Reading the interface of a minibinder for Adf-1

The starting design is a 67-residue minibinder that lays its first and third helices against a mostly helical patch of the transcription factor Adf-1 from Folsomia candida.

Target sequence: MTTKVISAPKSPLDLEEKLILLVQQRPALYDKKDPAYKNRNTRAVMWEEIGKLLGKTEFDCQQLWTKLRSQFSGFLRKLRNPSGKEDKPRPFFRHEGAMRFIRDIVDPDER

Starting design: QNAIERRNKAYYSRMVSAAIERYMGGSGDPERVRRLIERVQRRIQAAPASELRRVASIALLYLLDSQ

Predicted structure:
């Protein structure tokens, strides 16, 4: 019997979920086509905004985002590279739906 | 000008609505979800162009935290 109750002592959204939503609203932080993508000062302002909203330093937010991107990228590689057998369960990443907007950036066409 | 502002407001509205649907859409109360989305959309539509990102960020976090 498995038990995976997500306790919500403060809020239904945890820090990672909030960060993903805030980054999604700021294309300059992830989308090369955004006019401000290469603008260091604009990106720094955006990270400061996120830090204030979350009660974290901008460095902590950037590090957490880097971790999440790496995890999502690893998830996508597992999803696209089944081992050729059907015994393995499908990979799981709890932010799969929420991070779909960055899929084309961290996992471009694998042809 | 006005077309650009309308596009930006539509962008933030879609982002916030999608987030509300993702985290609240399975609650079994679709009318409550629709009212929240409409309320957030009205706040985004009323926001000055210079405040759109901030308004959308705060509305999203505040509404989802307090659900």
């Amino acid at each position: 019997m498995t038990t995976k109750v997500i306790s919500a002592p403060k809020s239904p959204l945890d820090l990672e979920e909030k960060l993903i939503l805030l980054v999604q609203q700021r294309p300059a932080l992830y989308d090369k086509k955004d006019p401000a993508y290469k603008n260091r000062n604009t990106r720094a302002v955006m990270w400061e905004e996120i830090g204030k909203l979350l009660g974290k330093t901008e460095f902590d937010c950037q590090q957490l985002w880097t971790k999440l991107r790496s995890q999502f990228s690893g998830f996508l590689r597992k999803l696209r590279n089944p081992s050729g057998k059907e015994d393995k369960p499908r990979p799981f990443f709890r932010h799969e739906g929420a991070m779909r907007f960055i899929r084309d950036i961290v996992d471009p066409d694998e042809r | 000008q006005n077309a650009i502002e309308r596009r930006n407001k539509a962008y933030y509205s879609r982002m916030v609505s999608a987030a509300i649907e993702r985290y609240m859409g399975g609650s079994g109360d679709p009318e409550r979800v629709r009212r929240l989305i409409e309320r957030v959309q009205r706040r985004i539509q009323a926001a000055p162009a210079s405040e759109l990102r901030r308004v959308a960020s705060i509305a999203l976090l505040y509404l989802l935290d307090s659900q």

On binder helix 1, Y11, Y12 and M15 meet the target's Q24, Q25 and P27, while A19 and Y23 cover target L21, and R22 lies beside target R100. On helix 3, R53 and S57 flank target R26, the leucines L60, L61 and L64 face a largely hydrophobic surface, and D65 pairs with target K18. All structures and binding changes here come from a computer model, not from measurement.

Each candidate makes one change to the current lead, the best design so far, and is compared with it.

1. Problem: Is the Y23K candidate predicted to bind the target more tightly than the starting design does? Solution: No, less tightly. On helix 1, the Y23 ring rests against the target's L13, E17 and L21. Lysine could in principle pair with E17, but the model finds no reliable placement for this candidate. A thin, charged chain is probably a poor cover for two leucines.

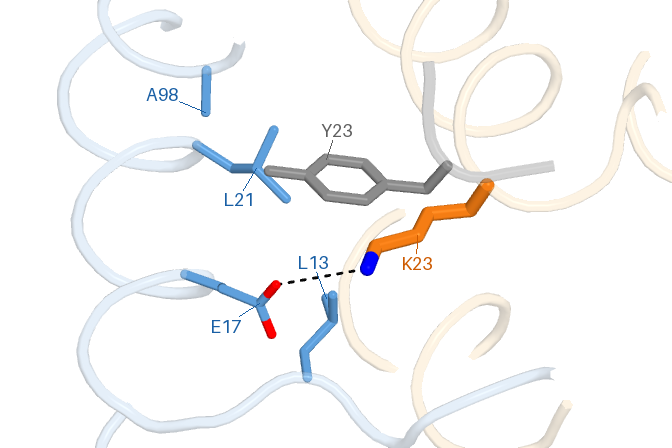
Y23K beside target L13, E17, L21 and A98, with the old side chain in gray, the new one in orange and the target's residues in blue. Only one of the repeated predictions is pictured each time, with dashes for its possible hydrogen bonds; the text goes by what most predictions agree on, which may be fewer bonds.

2. Problem: Could S57E cost the binder some of its grip on the target? Solution: Yes, the predicted grip loosens greatly. S57, on helix 3, hydrogen-bonds to the target's Q25 and R26. An acid near an arginine sounds attractive, yet with glutamate the binding mode becomes uncertain. The side chain may be too long for a spot that serine already reaches.

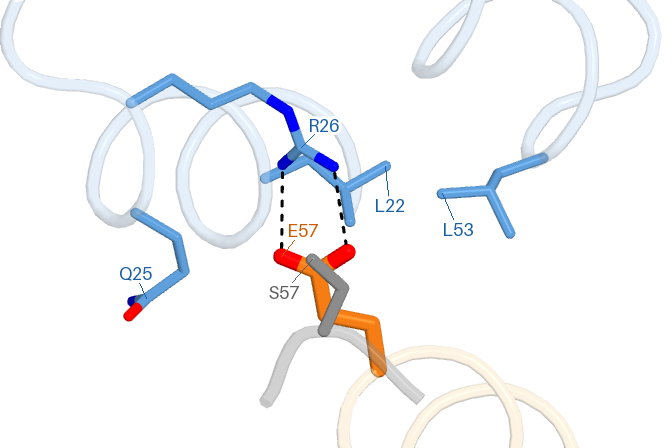
S57E with target L22, Q25, R26 and L53.

3. Problem: Relative to the current lead, is the R53K candidate a tighter or a looser binder? Solution: Much looser, by prediction. R53, on helix 3, forms a salt bridge with target E49 and lies against target M46 and R26, despite sharing the latter's charge. Lysine keeps the charge but yields no dependable complex, which suggests that arginine's broad, flat guanidinium group matters too.

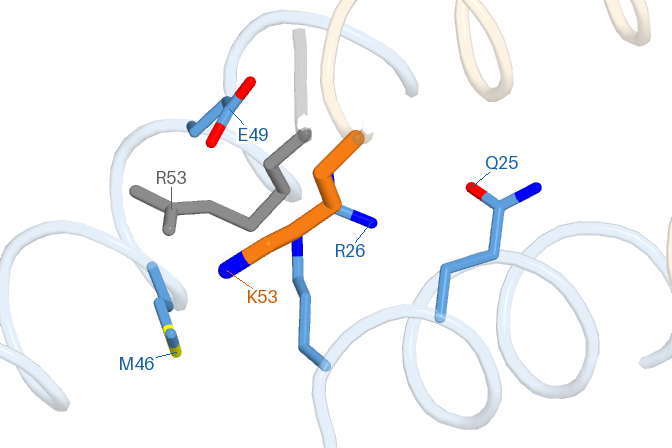
R53K with target Q25, R26, M46 and E49.

4. Problem: Does the R22D candidate bind more tightly than the current lead in the model? Solution: Yes, far more tightly. R22, on helix 1, hydrogen-bonds to the backbone of target G97 and touches A98, but holds a positive charge close to target R100. Aspartate keeps the A98 contact and forms a salt bridge with R100, so turning repulsion into attraction is the likely source of the gain. The binder also shifts: its Y23 gains a hydrogen bond to target E17, its M15 moves from target Q24 to P27, and its I58 reaches target L53. Binder Y11 loses its bond to the backbone of target Q24, and binder A19 leaves target L21. R22D is carried forward in the current lead.

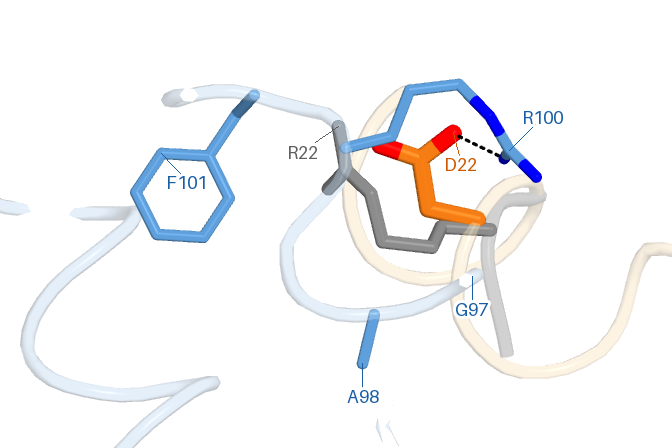
R22D with target G97, A98, R100 and F101, the old binder laid onto the new pose.

5. Problem: Could D65E weaken the binder's hold? Solution: Yes, the computed hold weakens. In the current lead, D65 on helix 3 nestles against the target's loop residues P12 and L13 and hydrogen-bonds to the L13 backbone. Glutamate still touches L13 and makes a salt bridge with target K18, but gives up the backbone bond and P12. Binder L64 also loses target L13, though binder M15 regains target Q24. The close fit to the loop seems worth more than the new charge pair.

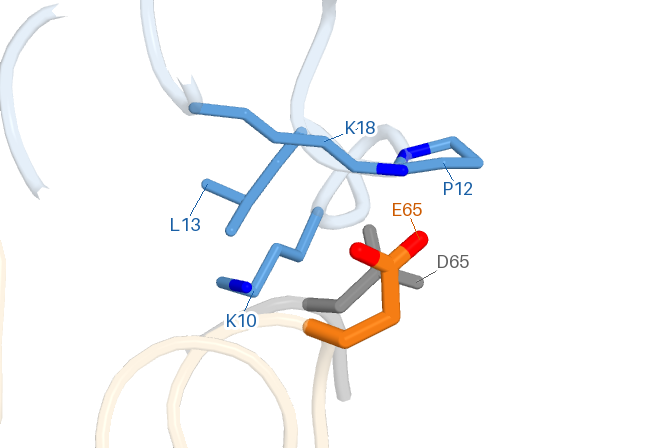
D65E with target K10, P12, L13 and K18.

6. Problem: Next to the current lead, is L61W a tighter or a looser binder? Solution: It is predicted to be far looser. L61, on helix 3, fits against the target's K18 and L22. Tryptophan offers more hydrophobic surface, but the model can no longer place the binder with confidence. The double ring is probably too bulky here.

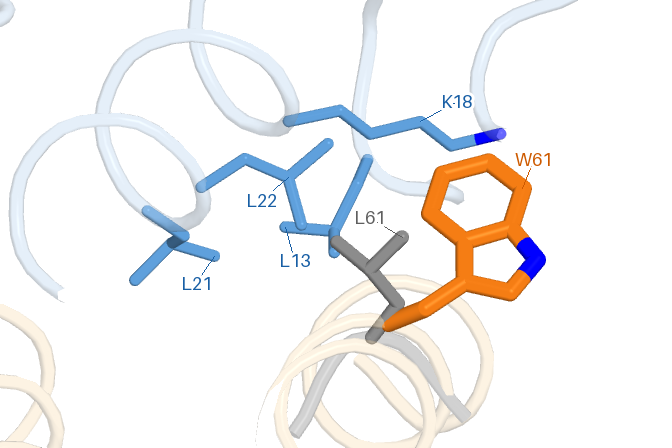
L61W laid onto the earlier design's pose, with target L13, K18, L21 and L22.

7. Problem: Is S57W expected to bind more tightly than the current lead? Solution: No, much less tightly. Binder S57 now hydrogen-bonds to target R26 alone. Tryptophan removes that hydroxyl, and no convincing complex emerges. As with glutamate, the likely trouble is a large side chain in a small space.

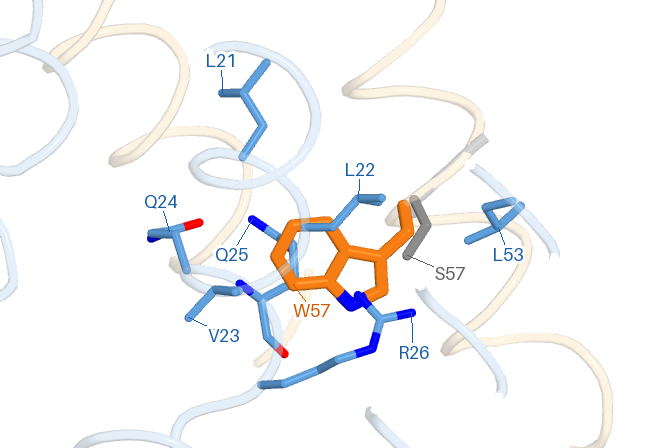
S57W laid onto the earlier design's pose, with target L22, Q25, R26, L53 and their neighbours.

8. Problem: Could L60I cost the binder some grip? Solution: Yes, a great deal in the model. L60, on helix 3, leans on target Q25, whereas isoleucine only grazes Q25 and L21. Binder D65 also loses its packing against target L13. The two isomers are equally large, but isoleucine branches nearer the backbone, which may keep the helix from seating closely.

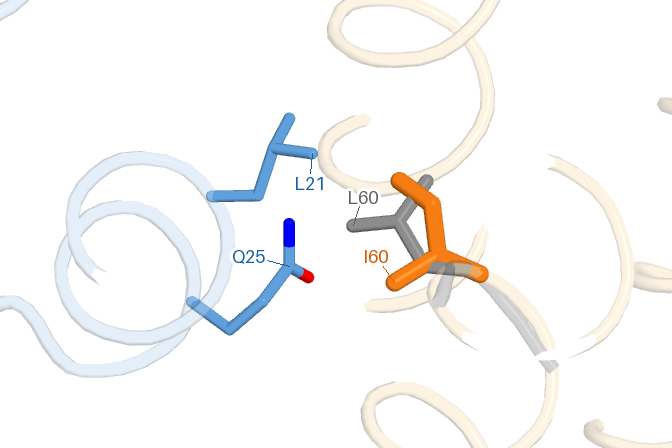
L60I with target L21 and Q25.

9. Problem: Relative to the current lead, does R53L bind more tightly or more loosely? Solution: Far more loosely, according to the prediction. Leucine removes the like charge beside target R26 and might suit target M46, but it cannot form the salt bridge with target E49, and the binder finds no settled position. Together with the lysine result, this suggests that the site needs both arginine's charge and its shape.

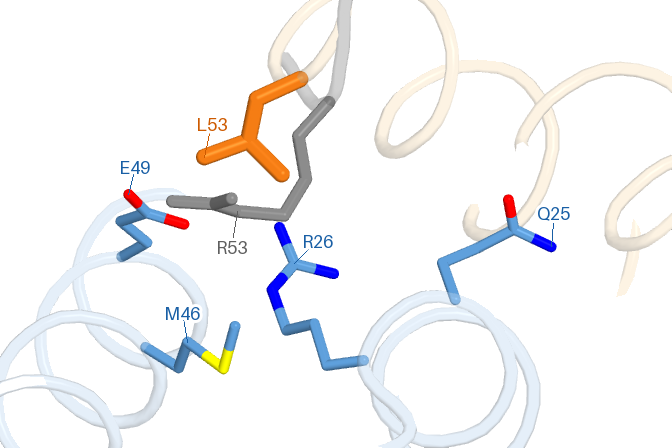
R53L laid onto the earlier design's pose, with target Q25, R26, M46 and E49.

10. Problem: Does L61E give tighter modelled binding than the current lead? Solution: No, far weaker. Glutamate might pair with target K18, but the leucine it replaces also contacts target L22, and the new complex cannot be placed reliably. Pressing a charge against that hydrophobic surface probably costs more than a salt bridge could repay.

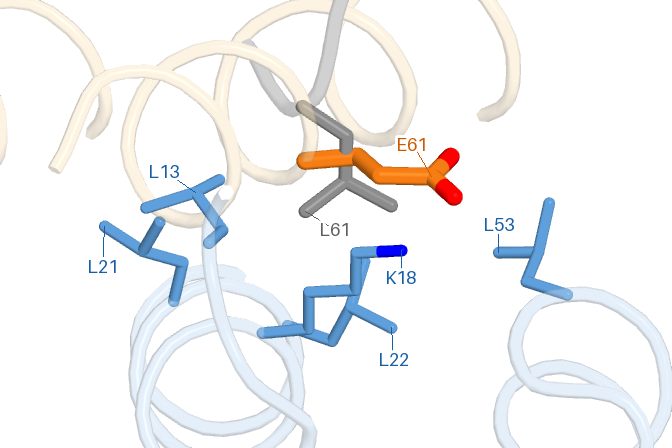
L61E laid onto the earlier design's pose, with target L13, K18, L21, L22 and L53.

11. Problem: Could S57V loosen the binder's grip? Solution: Yes, the predicted grip loosens sharply. Valine is fairly small, but it is branched and cannot make serine's hydrogen bond to target R26. The model gives no trustworthy arrangement, so modest size alone does not appear to satisfy this position.

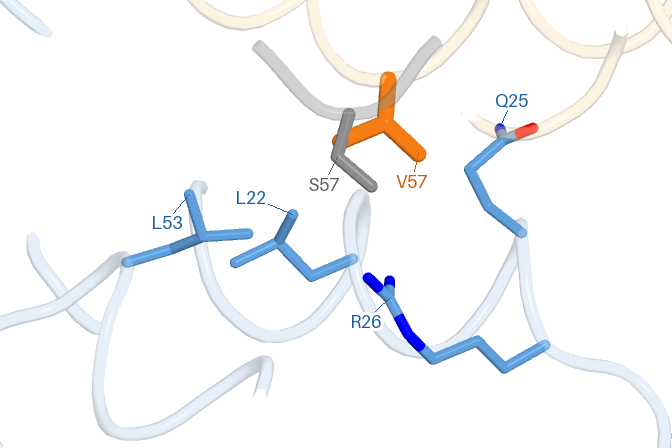
S57V with target L22, Q25, R26 and L53.

12. Problem: Compared with the current lead, is S57D a tighter or a looser binder? Solution: Neither; the predicted affinity is about the same. Aspartate replaces the hydrogen bond to target R26 with a salt bridge and touches target L22 and L53, while binder I58 loses its contact with target L53. These gains and losses may cancel. Across the variants, a short polar side chain that can engage R26 seems to be the requirement. The current lead keeps S57.

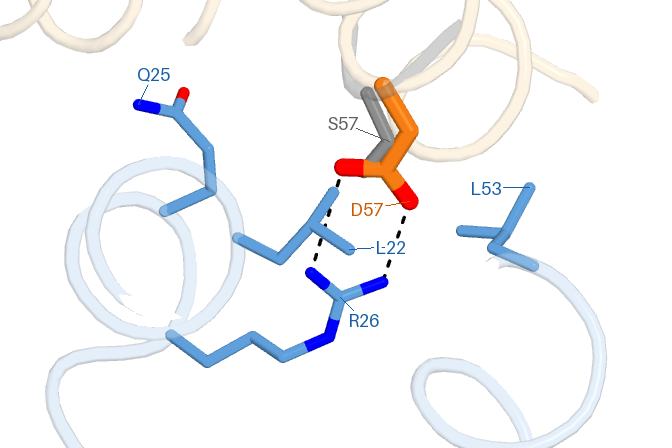
S57D with target L22, Q25, R26 and L53.

13. Problem: Is V16L predicted to bind more tightly than the current lead? Solution: No, far less tightly. V16, on helix 1, only brushes target Q25, and with leucine the binding mode is unresolved. So faint a contact does not explain the loss, though a longer side chain might crowd the interface or the binder's own helices.

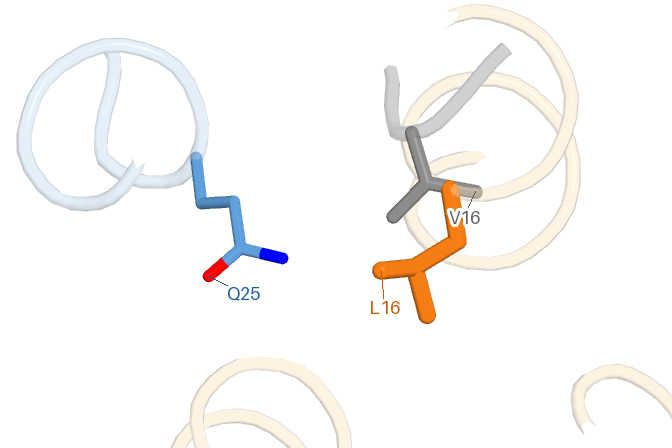
V16L with target Q25.

14. Problem: Could L61M cost the binder some of its hold? Solution: Yes, the computed loss is large. The binder shifts, and methionine leaves target K18 and L22 to make only glancing contact with target R40, R43, A44, W47 and Q62. Binder L60 loses target Q25, and binder D65 loses its bond to the backbone of target L13. Since even this flexible hydrophobic substitute does poorly, leucine's particular shape appears important.

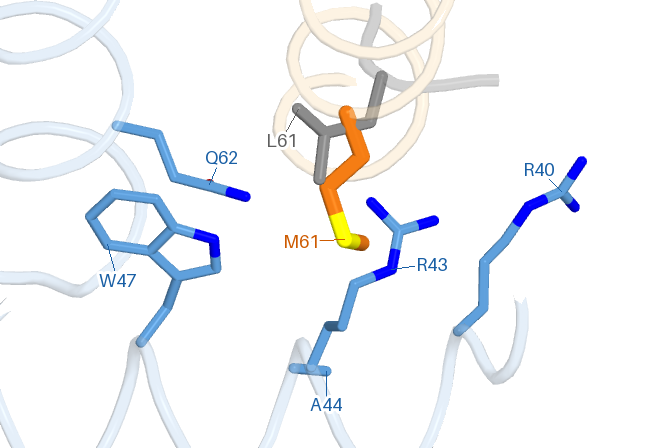
L61M with target R40, R43, A44, W47 and Q62, the old binder laid onto the new pose.

15. Problem: Relative to the current lead, is Y23S a tighter or a looser binder? Solution: Much looser in the model. Binder Y23 lies against target L13 and E17 and hydrogen-bonds to E17. Serine loses these contacts and scarcely reaches target L21 and A98, although binder M15 picks up target Q24. Serine retains a hydroxyl but, like lysine, lacks the ring that apparently fills this space.

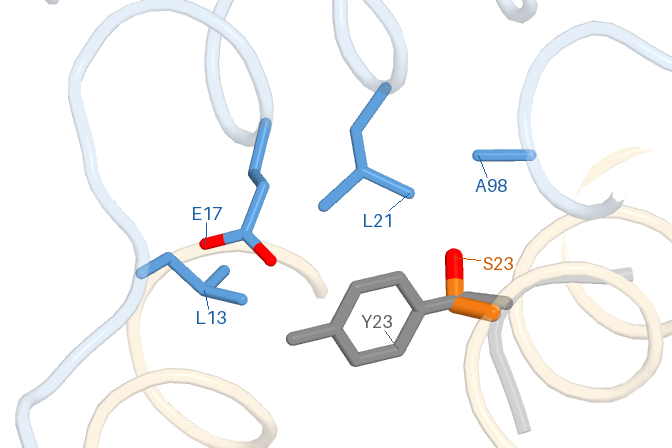
Y23S with target L13, E17, L21 and A98.

16. Problem: Is L64Y expected to bind more tightly than the current lead? Solution: No, much less tightly. L64, on helix 3, sits against the target's L13 and L21, a natural match of leucine with leucine. With tyrosine, the model settles on no clear complex. A rigid ring with a polar tip may not fit between those residues.

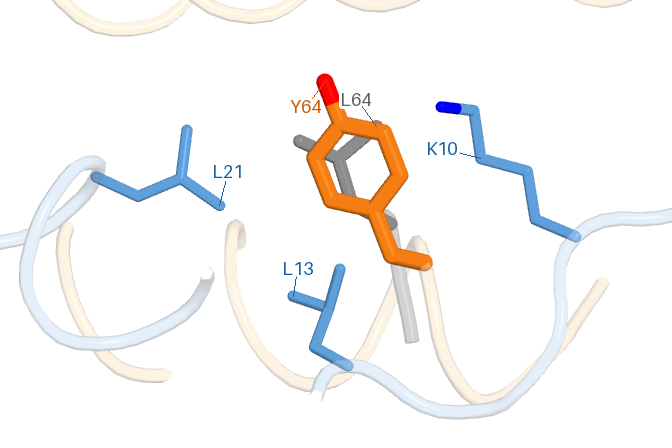
L64Y with target K10, L13 and L21.

17. Problem: Could A56E weaken the binder's grip? Solution: Yes, the predicted grip weakens greatly. A56, on helix 3, makes only light contact with target Q25, and glutamate leaves the binder's placement in doubt. The contacts give no clear cause; there may be no room for a long, charged side chain.

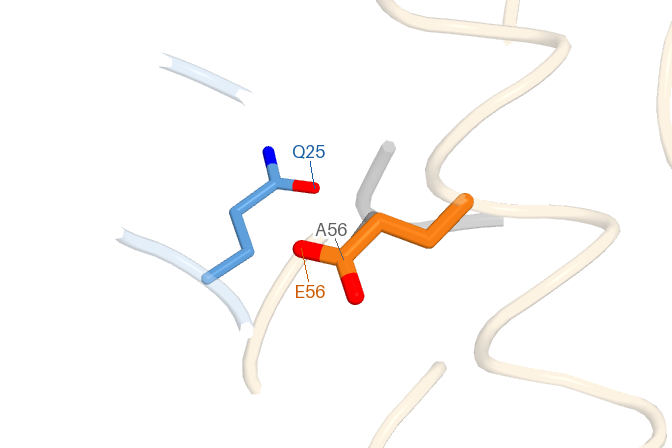
A56E with target Q25.

18. Problem: Set against the current lead, is Y11R a tighter or a looser binder? Solution: Tighter, by prediction. In the current lead, Y11 on helix 1 only skims the target's P27 and D34. Arginine makes no lasting contact with the target, and binder I58 loses target L53, so the contacts do not explain the gain. A general attraction to target D34 is conceivable, but no steady salt bridge appears. Y11R is carried forward.

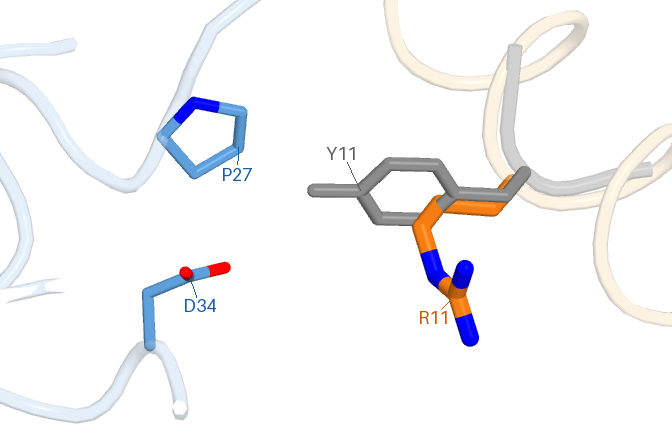
Y11R with target P27 and D34.

The best design overall is Y11R+R22D. It is predicted to bind far more tightly than the starting design, and its interface is modelled with confidence.

Final design: QNAIERRNKARYSRMVSAAIEDYMGGSGDPERVRRLIERVQRRIQAAPASELRRVASIALLYLLDSQ

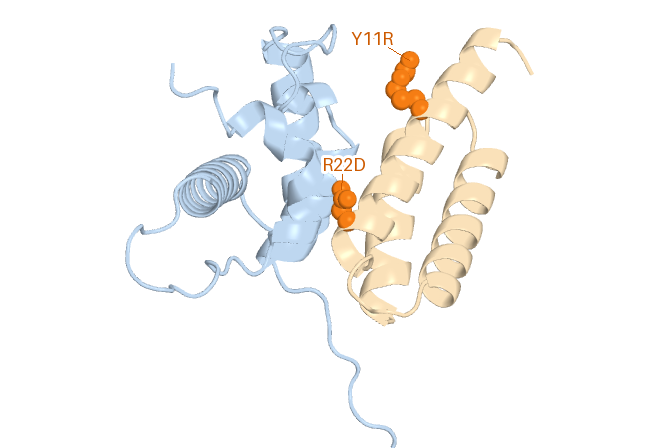
The whole final complex, with the target in pale blue, the binder in pale orange and the side chains that differ from the start as orange spheres.

So what does this target want from a binder? On helix 1, the predictions favor an acid at position 22, where aspartate pairs with target R100 and, in the final design, also hydrogen-bonds to target Q24 and, backbone to backbone, to A98. They favor tyrosine at 23, covering target L13 and bonding to E17. Binder M15 adds contact with target Q25 and P27, while at the peripheral position 11 arginine is preferred to tyrosine for reasons that remain unclear.

On helix 3, the predictions favor arginine at 53 for target E49 and M46, and serine or aspartate at 57 for target R26. They favor leucines at 60, 61 and 64, against the target's Q25, K18, L22, L13 and L21, and aspartate at 65 for the backbone of target L13.

They argue against a positive charge facing target R100, long or hydrophobic side chains at binder position 57, and enlarging binder V16 or A56 merely because their contacts are light. Even conservative swaps, such as lysine at 53, isoleucine at 60, methionine at 61 and glutamate at 65, lower the predicted affinity, so matching a side chain's general chemistry appears insufficient unless its shape fits too.